# Fitting a nanobody to a helical patch on an EthD domain protein

How do you grip a surface that is part oily and part polar? On this target, an EthD domain-containing protein from Sphingomonadales, a mostly helical patch mixes methionines, leucines and alanines with threonine, glutamine and acidic side chains. Covering nonpolar groups is generally favorable, but a polar group that loses its water needs a new partner.

The target sequence: MQIKVIYCLTRKEGISRDSFQTYWRGRHAGLVKERAEAIGMVRYVQSHSYDTAMNGAMAAARGGLDGYDGVMEGWWDSEEQAMAALTSPEGQKAMADLLDDEGEFIDFARSPIFMTHEHVIC

The starting nanobody: QVQLQESGGGLVQAGGSLRLSCAASGSIANAFYNGWYRQAPGKQRELVAVIMGTRTSYADSVKGRFTISRDNAKNTVYLQMDSLRPEDTAVYYCNAFVLTRKAENYWGQGTQVTVSS

All structures and binding effects described here come from a prediction model, and none from a laboratory measurement. Residues are numbered sequentially along each chain, without an antibody numbering scheme. Each variant mutates the nanobody's binding loops (CDR1, CDR2 and CDR3) and is built on, and compared with, the best design so far, called the reference.

## Variant 1

Per the model, mutating phenylalanine 32 to asparagine, tyrosine 33 to serine and asparagine 105 to threonine probably impairs recognition of the target. In the reference, CDR1's Phe32 rests against target Leu86 and Met95, Tyr33 covers target Thr87 and Gln92, and both Tyr33 and CDR3's Asn105 hydrogen-bond to that glutamine. The variant cannot be placed reliably, plausibly because small polar groups cannot replace two broad rings.

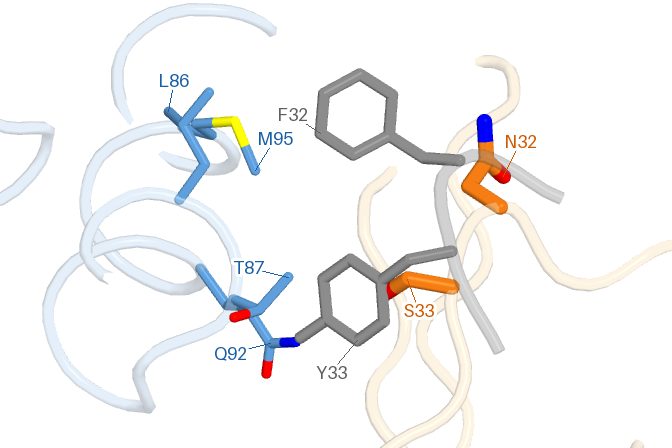
Tyrosine 33 to serine and phenylalanine 32 to asparagine, with old side chains gray, new ones orange, and target Leu86, Thr87, Gln92 and Met95 blue. Dashes in these pictures mark polar contacts in a single prediction; some don't hold up in repeat predictions, and the text doesn't count them.

## Variant 2

With tyrosine 33 to alanine, serine 57 to alanine and phenylalanine 97 to isoleucine, the predicted interface is likely worse than the reference's. Ser57 in CDR2 normally meets target Met83, while Phe97 in CDR3 lies against target Gln92 and Met95. No dependable binding arrangement emerges, perhaps because both rings around the glutamine are gone.

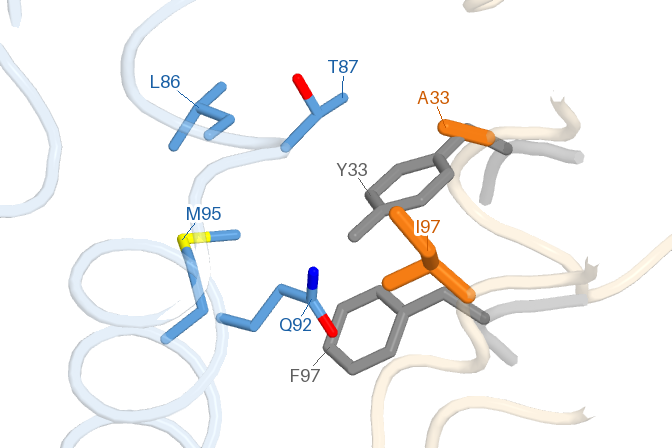
Phenylalanine 97 to isoleucine and tyrosine 33 to alanine, beside target Thr87, Gln92 and Met95.

## Variant 3

Tyrosine 33 to tryptophan plus threonine 100 to valine is predicted to be about equivalent to the reference, which stays. Trp33 still covers target Thr87 and Gln92 but loses the hydrogen bond, suggesting that the ring matters more than the hydroxyl. Val100 gives up only a glancing contact with target Leu99.

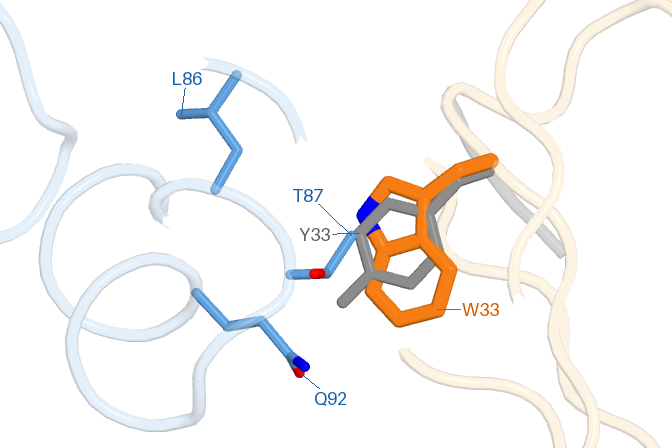
Tyrosine 33 to tryptophan, with target Leu86, Thr87 and Gln92.

## Variant 4

The computed effect of methionine 52 to serine and asparagine 105 to leucine is roughly flat, and neither is kept. Ser52 only grazes target Met83, which also loses contact with binder Val50 and Arg55, and Arg55 loses its salt bridge to target Glu80. Leu105 trades a hydrogen bond to target Gln92 for packing. New contacts may compensate: binder Tyr33 reaches target Met83 and hydrogen-bonds to the target backbone at Leu86, as binder Tyr37 does at Thr87.

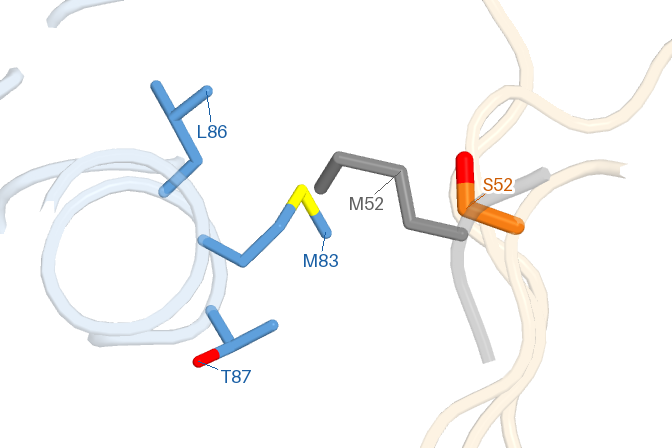
Methionine 52 to serine, with target Met83, Leu86 and Thr87.

## Variant 5

Changing phenylalanine 32 to tyrosine, tyrosine 33 to arginine and phenylalanine 97 to leucine is expected to leave the nanobody less able to bind. This adds a hydroxyl near target Leu86 and Met95, brings a charge toward Thr87 and Gln92, and removes a CDR3 ring. Any of these could hurt, and the modelled complex is too uncertain to say which.

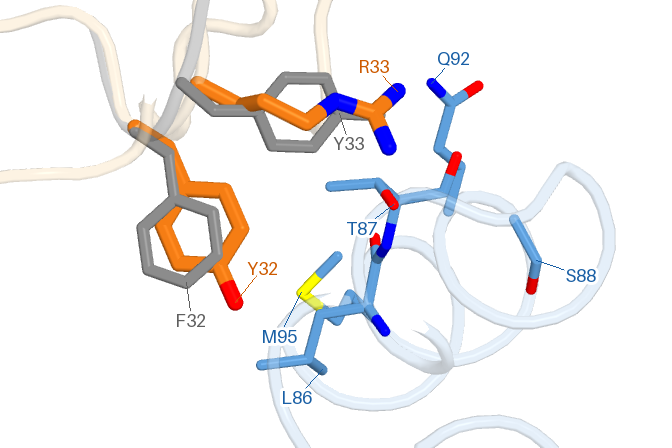
Phenylalanine 32 to tyrosine and tyrosine 33 to arginine, overlaid on the reference pose near target Leu86, Thr87, Gln92 and Met95.

## Variant 6

According to the model, phenylalanine 32 to isoleucine, leucine 99 to isoleucine and asparagine 105 to serine probably weaken recognition. The variant finds no convincing position. In the reference, binder Leu99 only brushes the target's Met95 and Leu99, so the likelier causes are losing the ring at 32 or shortening target Gln92's partner at 105.

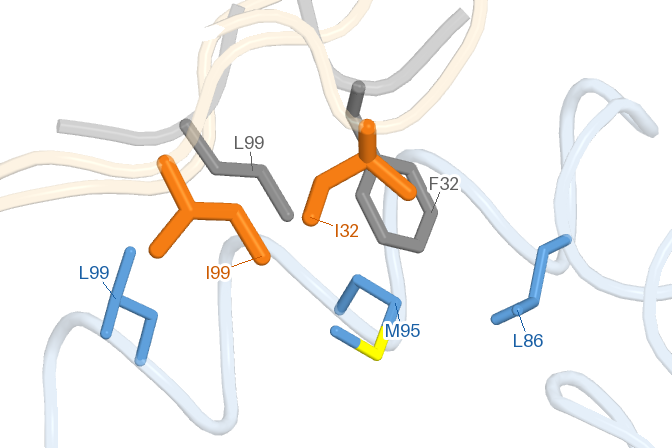
Leucine 99 to isoleucine and phenylalanine 32 to isoleucine, facing target Leu86, Met95 and Leu99.

## Variant 7

For phenylalanine 32 to leucine with phenylalanine 97 to leucine, the computed interface is likely poorer than the reference's. Both original rings touch target Met95, and without them the binding geometry is uncertain. Leucine is also oily, so hydrophobicity alone seems insufficient. Aromatic faces often pair well with methionine's polarizable sulfur, which may matter at one or both positions.

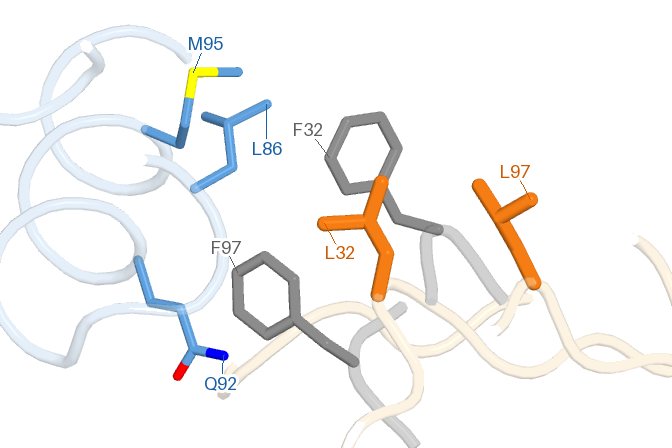
Phenylalanines 32 and 97 to leucine, around target Leu86, Gln92 and Met95.

## Variant 8

Phenylalanine 32 to isoleucine, tyrosine 33 to tryptophan and arginine 101 to serine give weaker predicted binding than the reference, with no trustworthy placement. Tryptophan is tolerated in variant 3, and Arg101 only skims target Leu99 and Phe108. Suspicion therefore falls on losing Phe32's fit against target Leu86 and Met95, though that change is not isolated.

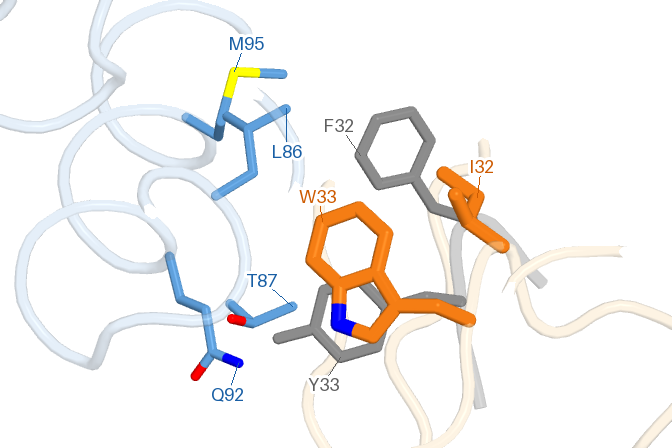
Tyrosine 33 to tryptophan and phenylalanine 32 to isoleucine, with target Leu86, Thr87, Gln92 and Met95.

## Variant 9

Alanine 29 to serine, threonine 100 to glycine and asparagine 105 to glutamine compute as about neutral for binding. Position 29 has no lasting target contact either way, position 100 still grazes target Leu99, and Gln105's amide preserves the hydrogen bond to target Gln92. The starting design remains the reference.

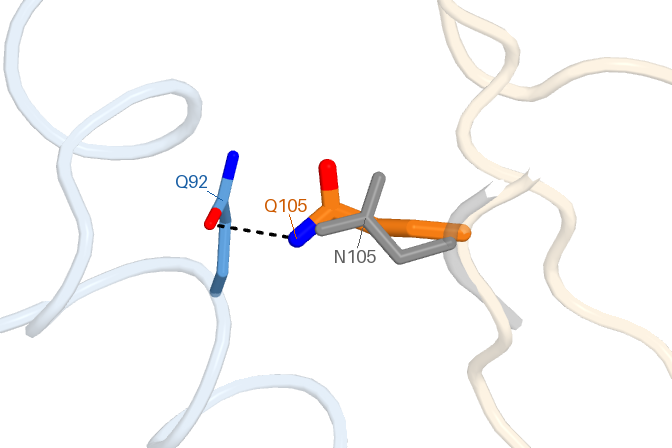
Asparagine 105 to glutamine, beside target Gln92.

## Variant 10

The variant with tyrosine 33 to phenylalanine and phenylalanine 97 to tyrosine is predicted to be far better able to bind, and becomes the reference. In effect, a hydroxyl moves from one ring to another. Phe33 gives up its hydrogen bond but still covers target Thr87 and Gln92. Tyr97 stays against target Gln92 and Met95 and adds a hydrogen bond to the backbone of Gln92.

A backbone partner is less mobile than a side chain, so it may make a firmer anchor. Because the mutations arrive together, neither can take sole credit.

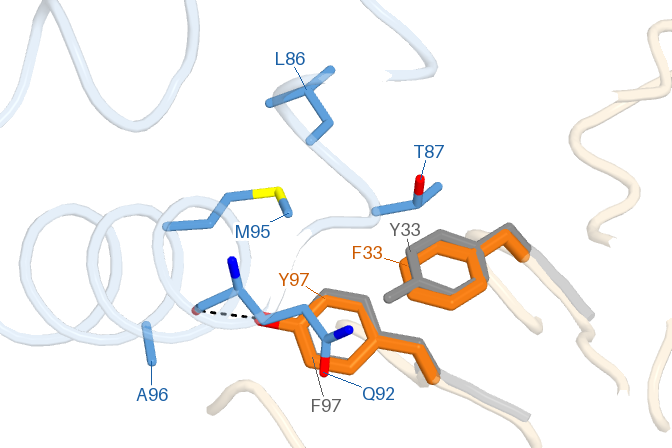
Tyrosine 33 to phenylalanine and phenylalanine 97 to tyrosine, with target Thr87, Gln92, Met95 and Ala96.

## Variant 11

Per the model, threonine 54 to aspartate, arginine 55 to leucine and arginine 101 to phenylalanine probably enhance recognition, and all three are carried forward. Leu55 forfeits a salt bridge to target Glu79 but still lies against that residue and Met83. Phe101 settles against target Phe108, which arginine hardly reached, while position 54 stays out of steady contact. The new ring pairing may outweigh the lost bridge, since exposed salt bridges often contribute little.

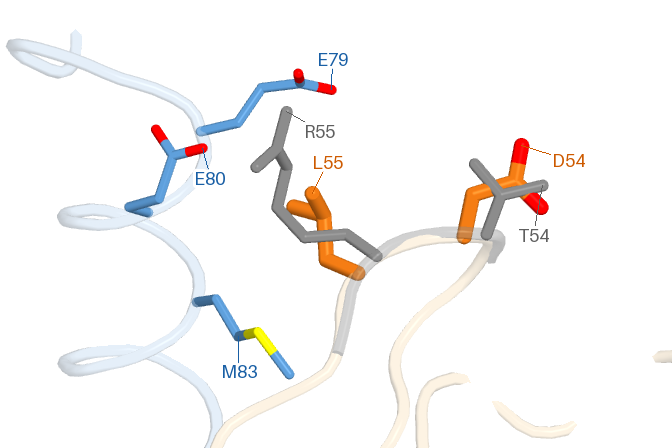
Arginine 55 to leucine and threonine 54 to aspartate, with target Glu79, Glu80 and Met83.

## Variant 12

With phenylalanine 33 to leucine, valine 50 to glutamine and phenylalanine 101 to tyrosine, the modelled interface is likely far worse than the reference's. Val50 normally sits against target Met83 and Thr87, where a longer, polar glutamine may fit badly. The ring at 33 also disappears, and the ring facing target Phe108 gains a hydroxyl. No reliable structure separates these effects.

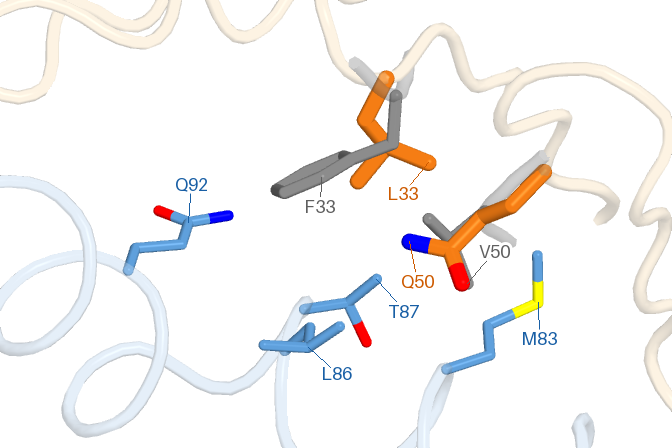
Phenylalanine 33 to leucine and valine 50 to glutamine, near target Met83, Thr87 and Gln92.

## Variant 13

Against the reference, phenylalanine 33 to serine with threonine 56 to leucine is predicted to bind much more weakly. Ser33 scarcely reaches target Thr87 and Gln92, which the ring covered, while position 56 just brushes target Met83 before and after. Lost packing at 33 is the most natural explanation.

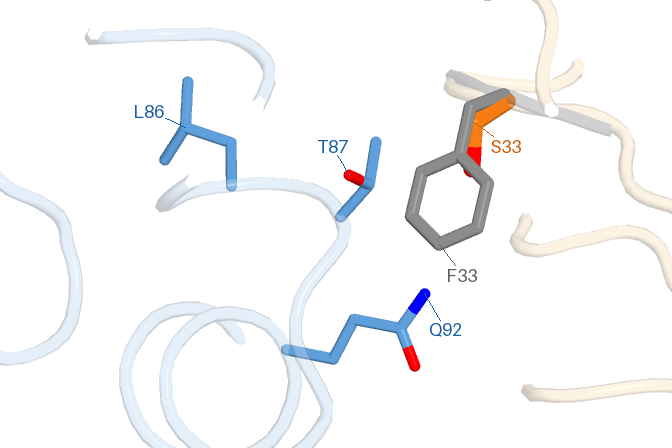
Phenylalanine 33 to serine, with target Leu86, Thr87 and Gln92.

## Variant 14

The computed outcome of phenylalanine 33 to lysine, leucine 55 to phenylalanine and leucine 99 to threonine is strongly negative for binding. In the reference, these residues meet target Thr87 and Gln92, Glu79 and Met83, and Leu99, respectively. The variant's position is unresolved, and replacing a ring with a flexible, charged chain is one plausible cause among three.

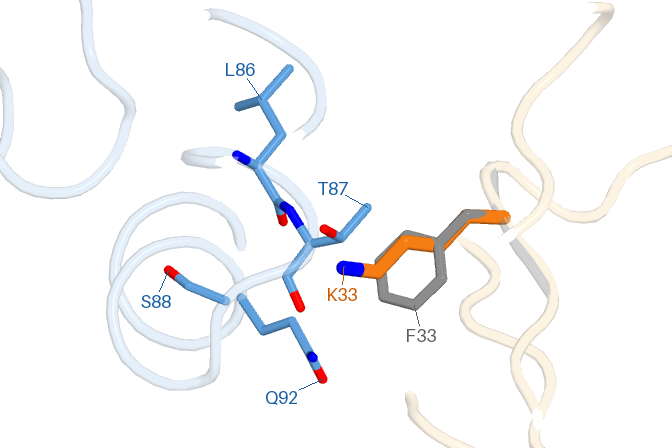
Phenylalanine 33 to lysine, overlaid on the reference pose near target Leu86, Thr87, Ser88 and Gln92.

## Variant 15

Phenylalanine 33 to methionine and tyrosine 97 to glycine are expected to leave the nanobody far less able to bind. Glycine can supply neither Tyr97's packing against target Gln92 and Met95 nor its hydroxyl, and methionine lacks Phe33's flat face. Removing both rings around the glutamine probably explains why no clear binding mode appears.

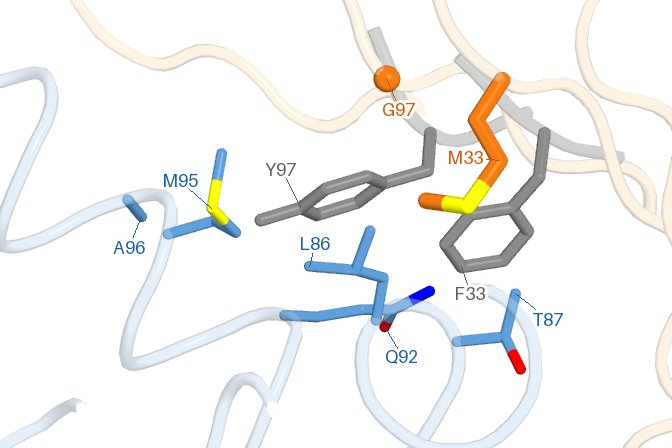
Phenylalanine 33 to methionine and tyrosine 97 to glycine, with target Thr87, Gln92 and Met95.

## Variant 16

The model suggests that serine 57 to arginine, valine 98 to isoleucine and threonine 100 to arginine improve recognition, and this variant becomes the reference. Arg57 keeps serine's contact with target Met83 and extends to Ala84. It forms no salt bridge, so its reach may be what helps. Positions 98 and 100 have no steady target contact before or after, although they could contribute indirectly.

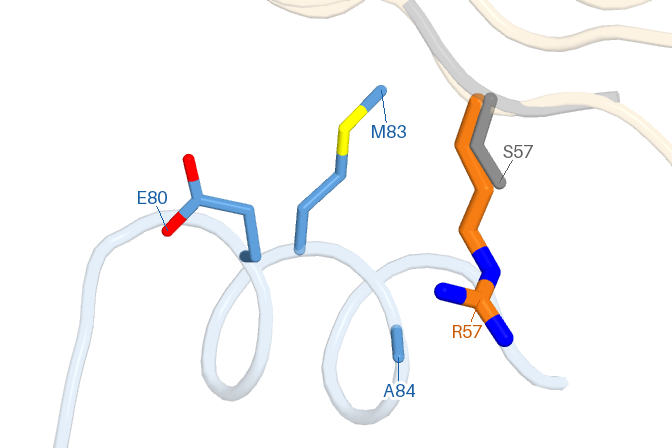
Serine 57 to arginine, with target Glu80, Met83 and Ala84.

## Variant 17

For valine 50 to aspartate and leucine 55 to phenylalanine, the predicted interface is likely much worse than the reference's. Asp50 and Arg57 both gain hydrogen bonds to target Thr87. However, position 50 stops packing against target Met83 and Thr87, Phe55 keeps target Glu79 but loses Met83, and Arg57 leaves target Ala84. The new bonds apparently cannot repay the lost packing and the probable cost of partly burying a charge.

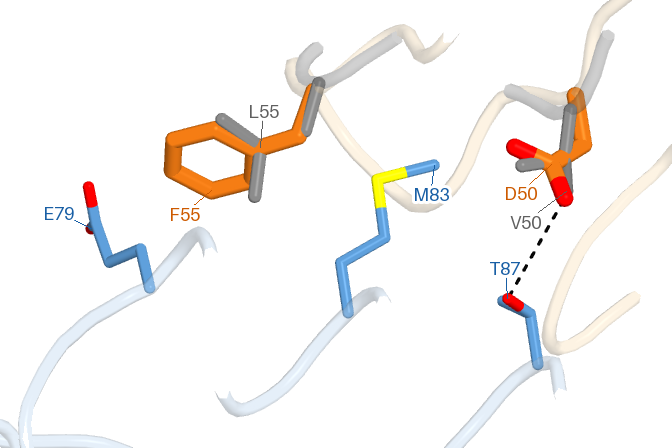
Valine 50 to aspartate and leucine 55 to phenylalanine, with target Glu79, Met83 and Thr87.

## Variant 18

Phenylalanine 32 to isoleucine, phenylalanine 33 to asparagine and phenylalanine 101 to tryptophan give far weaker modelled binding than the reference. Both CDR1 rings vanish from the patch formed by target Leu86, Thr87, Gln92 and Met95, which may be why no credible complex results. Whether tryptophan suits target Phe108 remains open.

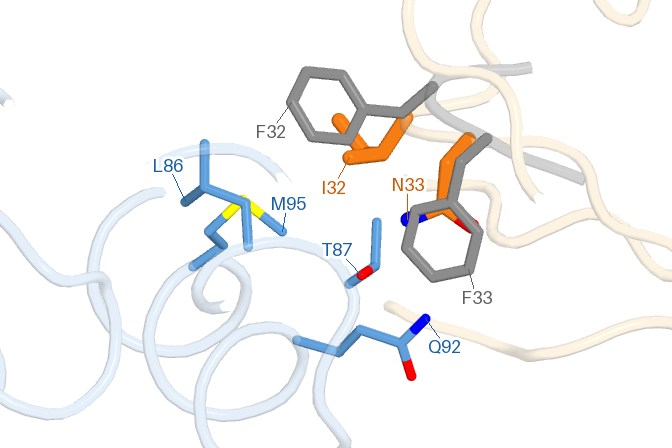
Phenylalanine 33 to asparagine and phenylalanine 32 to isoleucine, with target Leu86, Thr87, Gln92 and Met95.

## Variant 19

Phenylalanine 32 to serine, threonine 56 to serine and tyrosine 97 to arginine compute as strongly negative for binding, and the nanobody's placement is uncertain. Thr56 has only marginal contact with target Met83. The damage more likely comes from removing both rings beside target Met95, along with the hydroxyl that bonds to the target backbone.

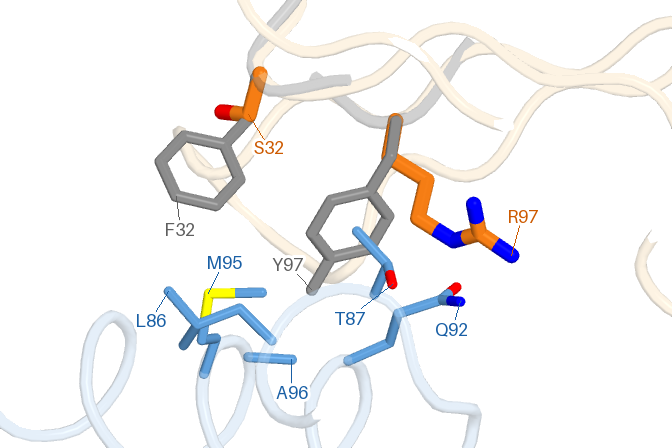
Tyrosine 97 to arginine and phenylalanine 32 to serine, overlaid on the reference pose near target Leu86, Gln92 and Met95.

## The final design and what this target wants

The best design is variant 16, which also carries the mutations of variants 10 and 11. It is predicted to bind far better than the starting nanobody, and its interface is modelled with confidence.

Its sequence: QVQLQESGGGLVQAGGSLRLSCAASGSIANAFFNGWYRQAPGKQRELVAVIMGDLTRYADSVKGRFTISRDNAKNTVYLQMDSLRPEDTAVYYCNAYILRFKAENYWGQGTQVTVSS

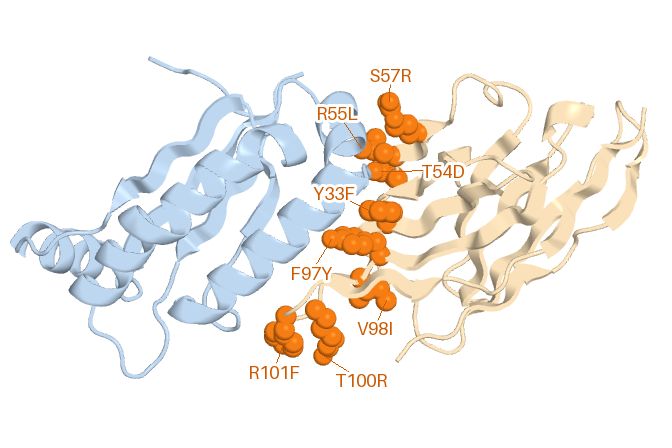
The whole final complex, with the target pale blue, the binder pale orange and side chains that differ from the start as orange spheres.

The predictions favor an aromatic core at binder positions 32, 33 and 97, covering target Leu86, Thr87, Gln92 and Met95. The best combination tried is Phe32, Phe33 and Tyr97, whose hydroxyl reaches the target backbone. Position 33 also accommodates tyrosine or tryptophan, whereas every variant that replaces Phe32 fares worse, though always alongside other mutations.

Around target Met83, the favored arrangement is nonpolar Val50, Met52 and Leu55, plus a long Arg57 that reaches target Ala84. In CDR3, binder Leu99, Phe101 and Ala103 each meet their own kind in target Leu99, Phe108 and Ala96. Binder Lys102 adds a salt bridge to target Asp100, and Asn105 hydrogen-bonds to target Gln92. Binder positions 52, 100 and 105 appear comparatively forgiving.

The predictions argue against small, aliphatic or charged replacements for the core rings, and against polar residues at position 50. They favor hydrogen bonds that are added while the surrounding packing stays intact.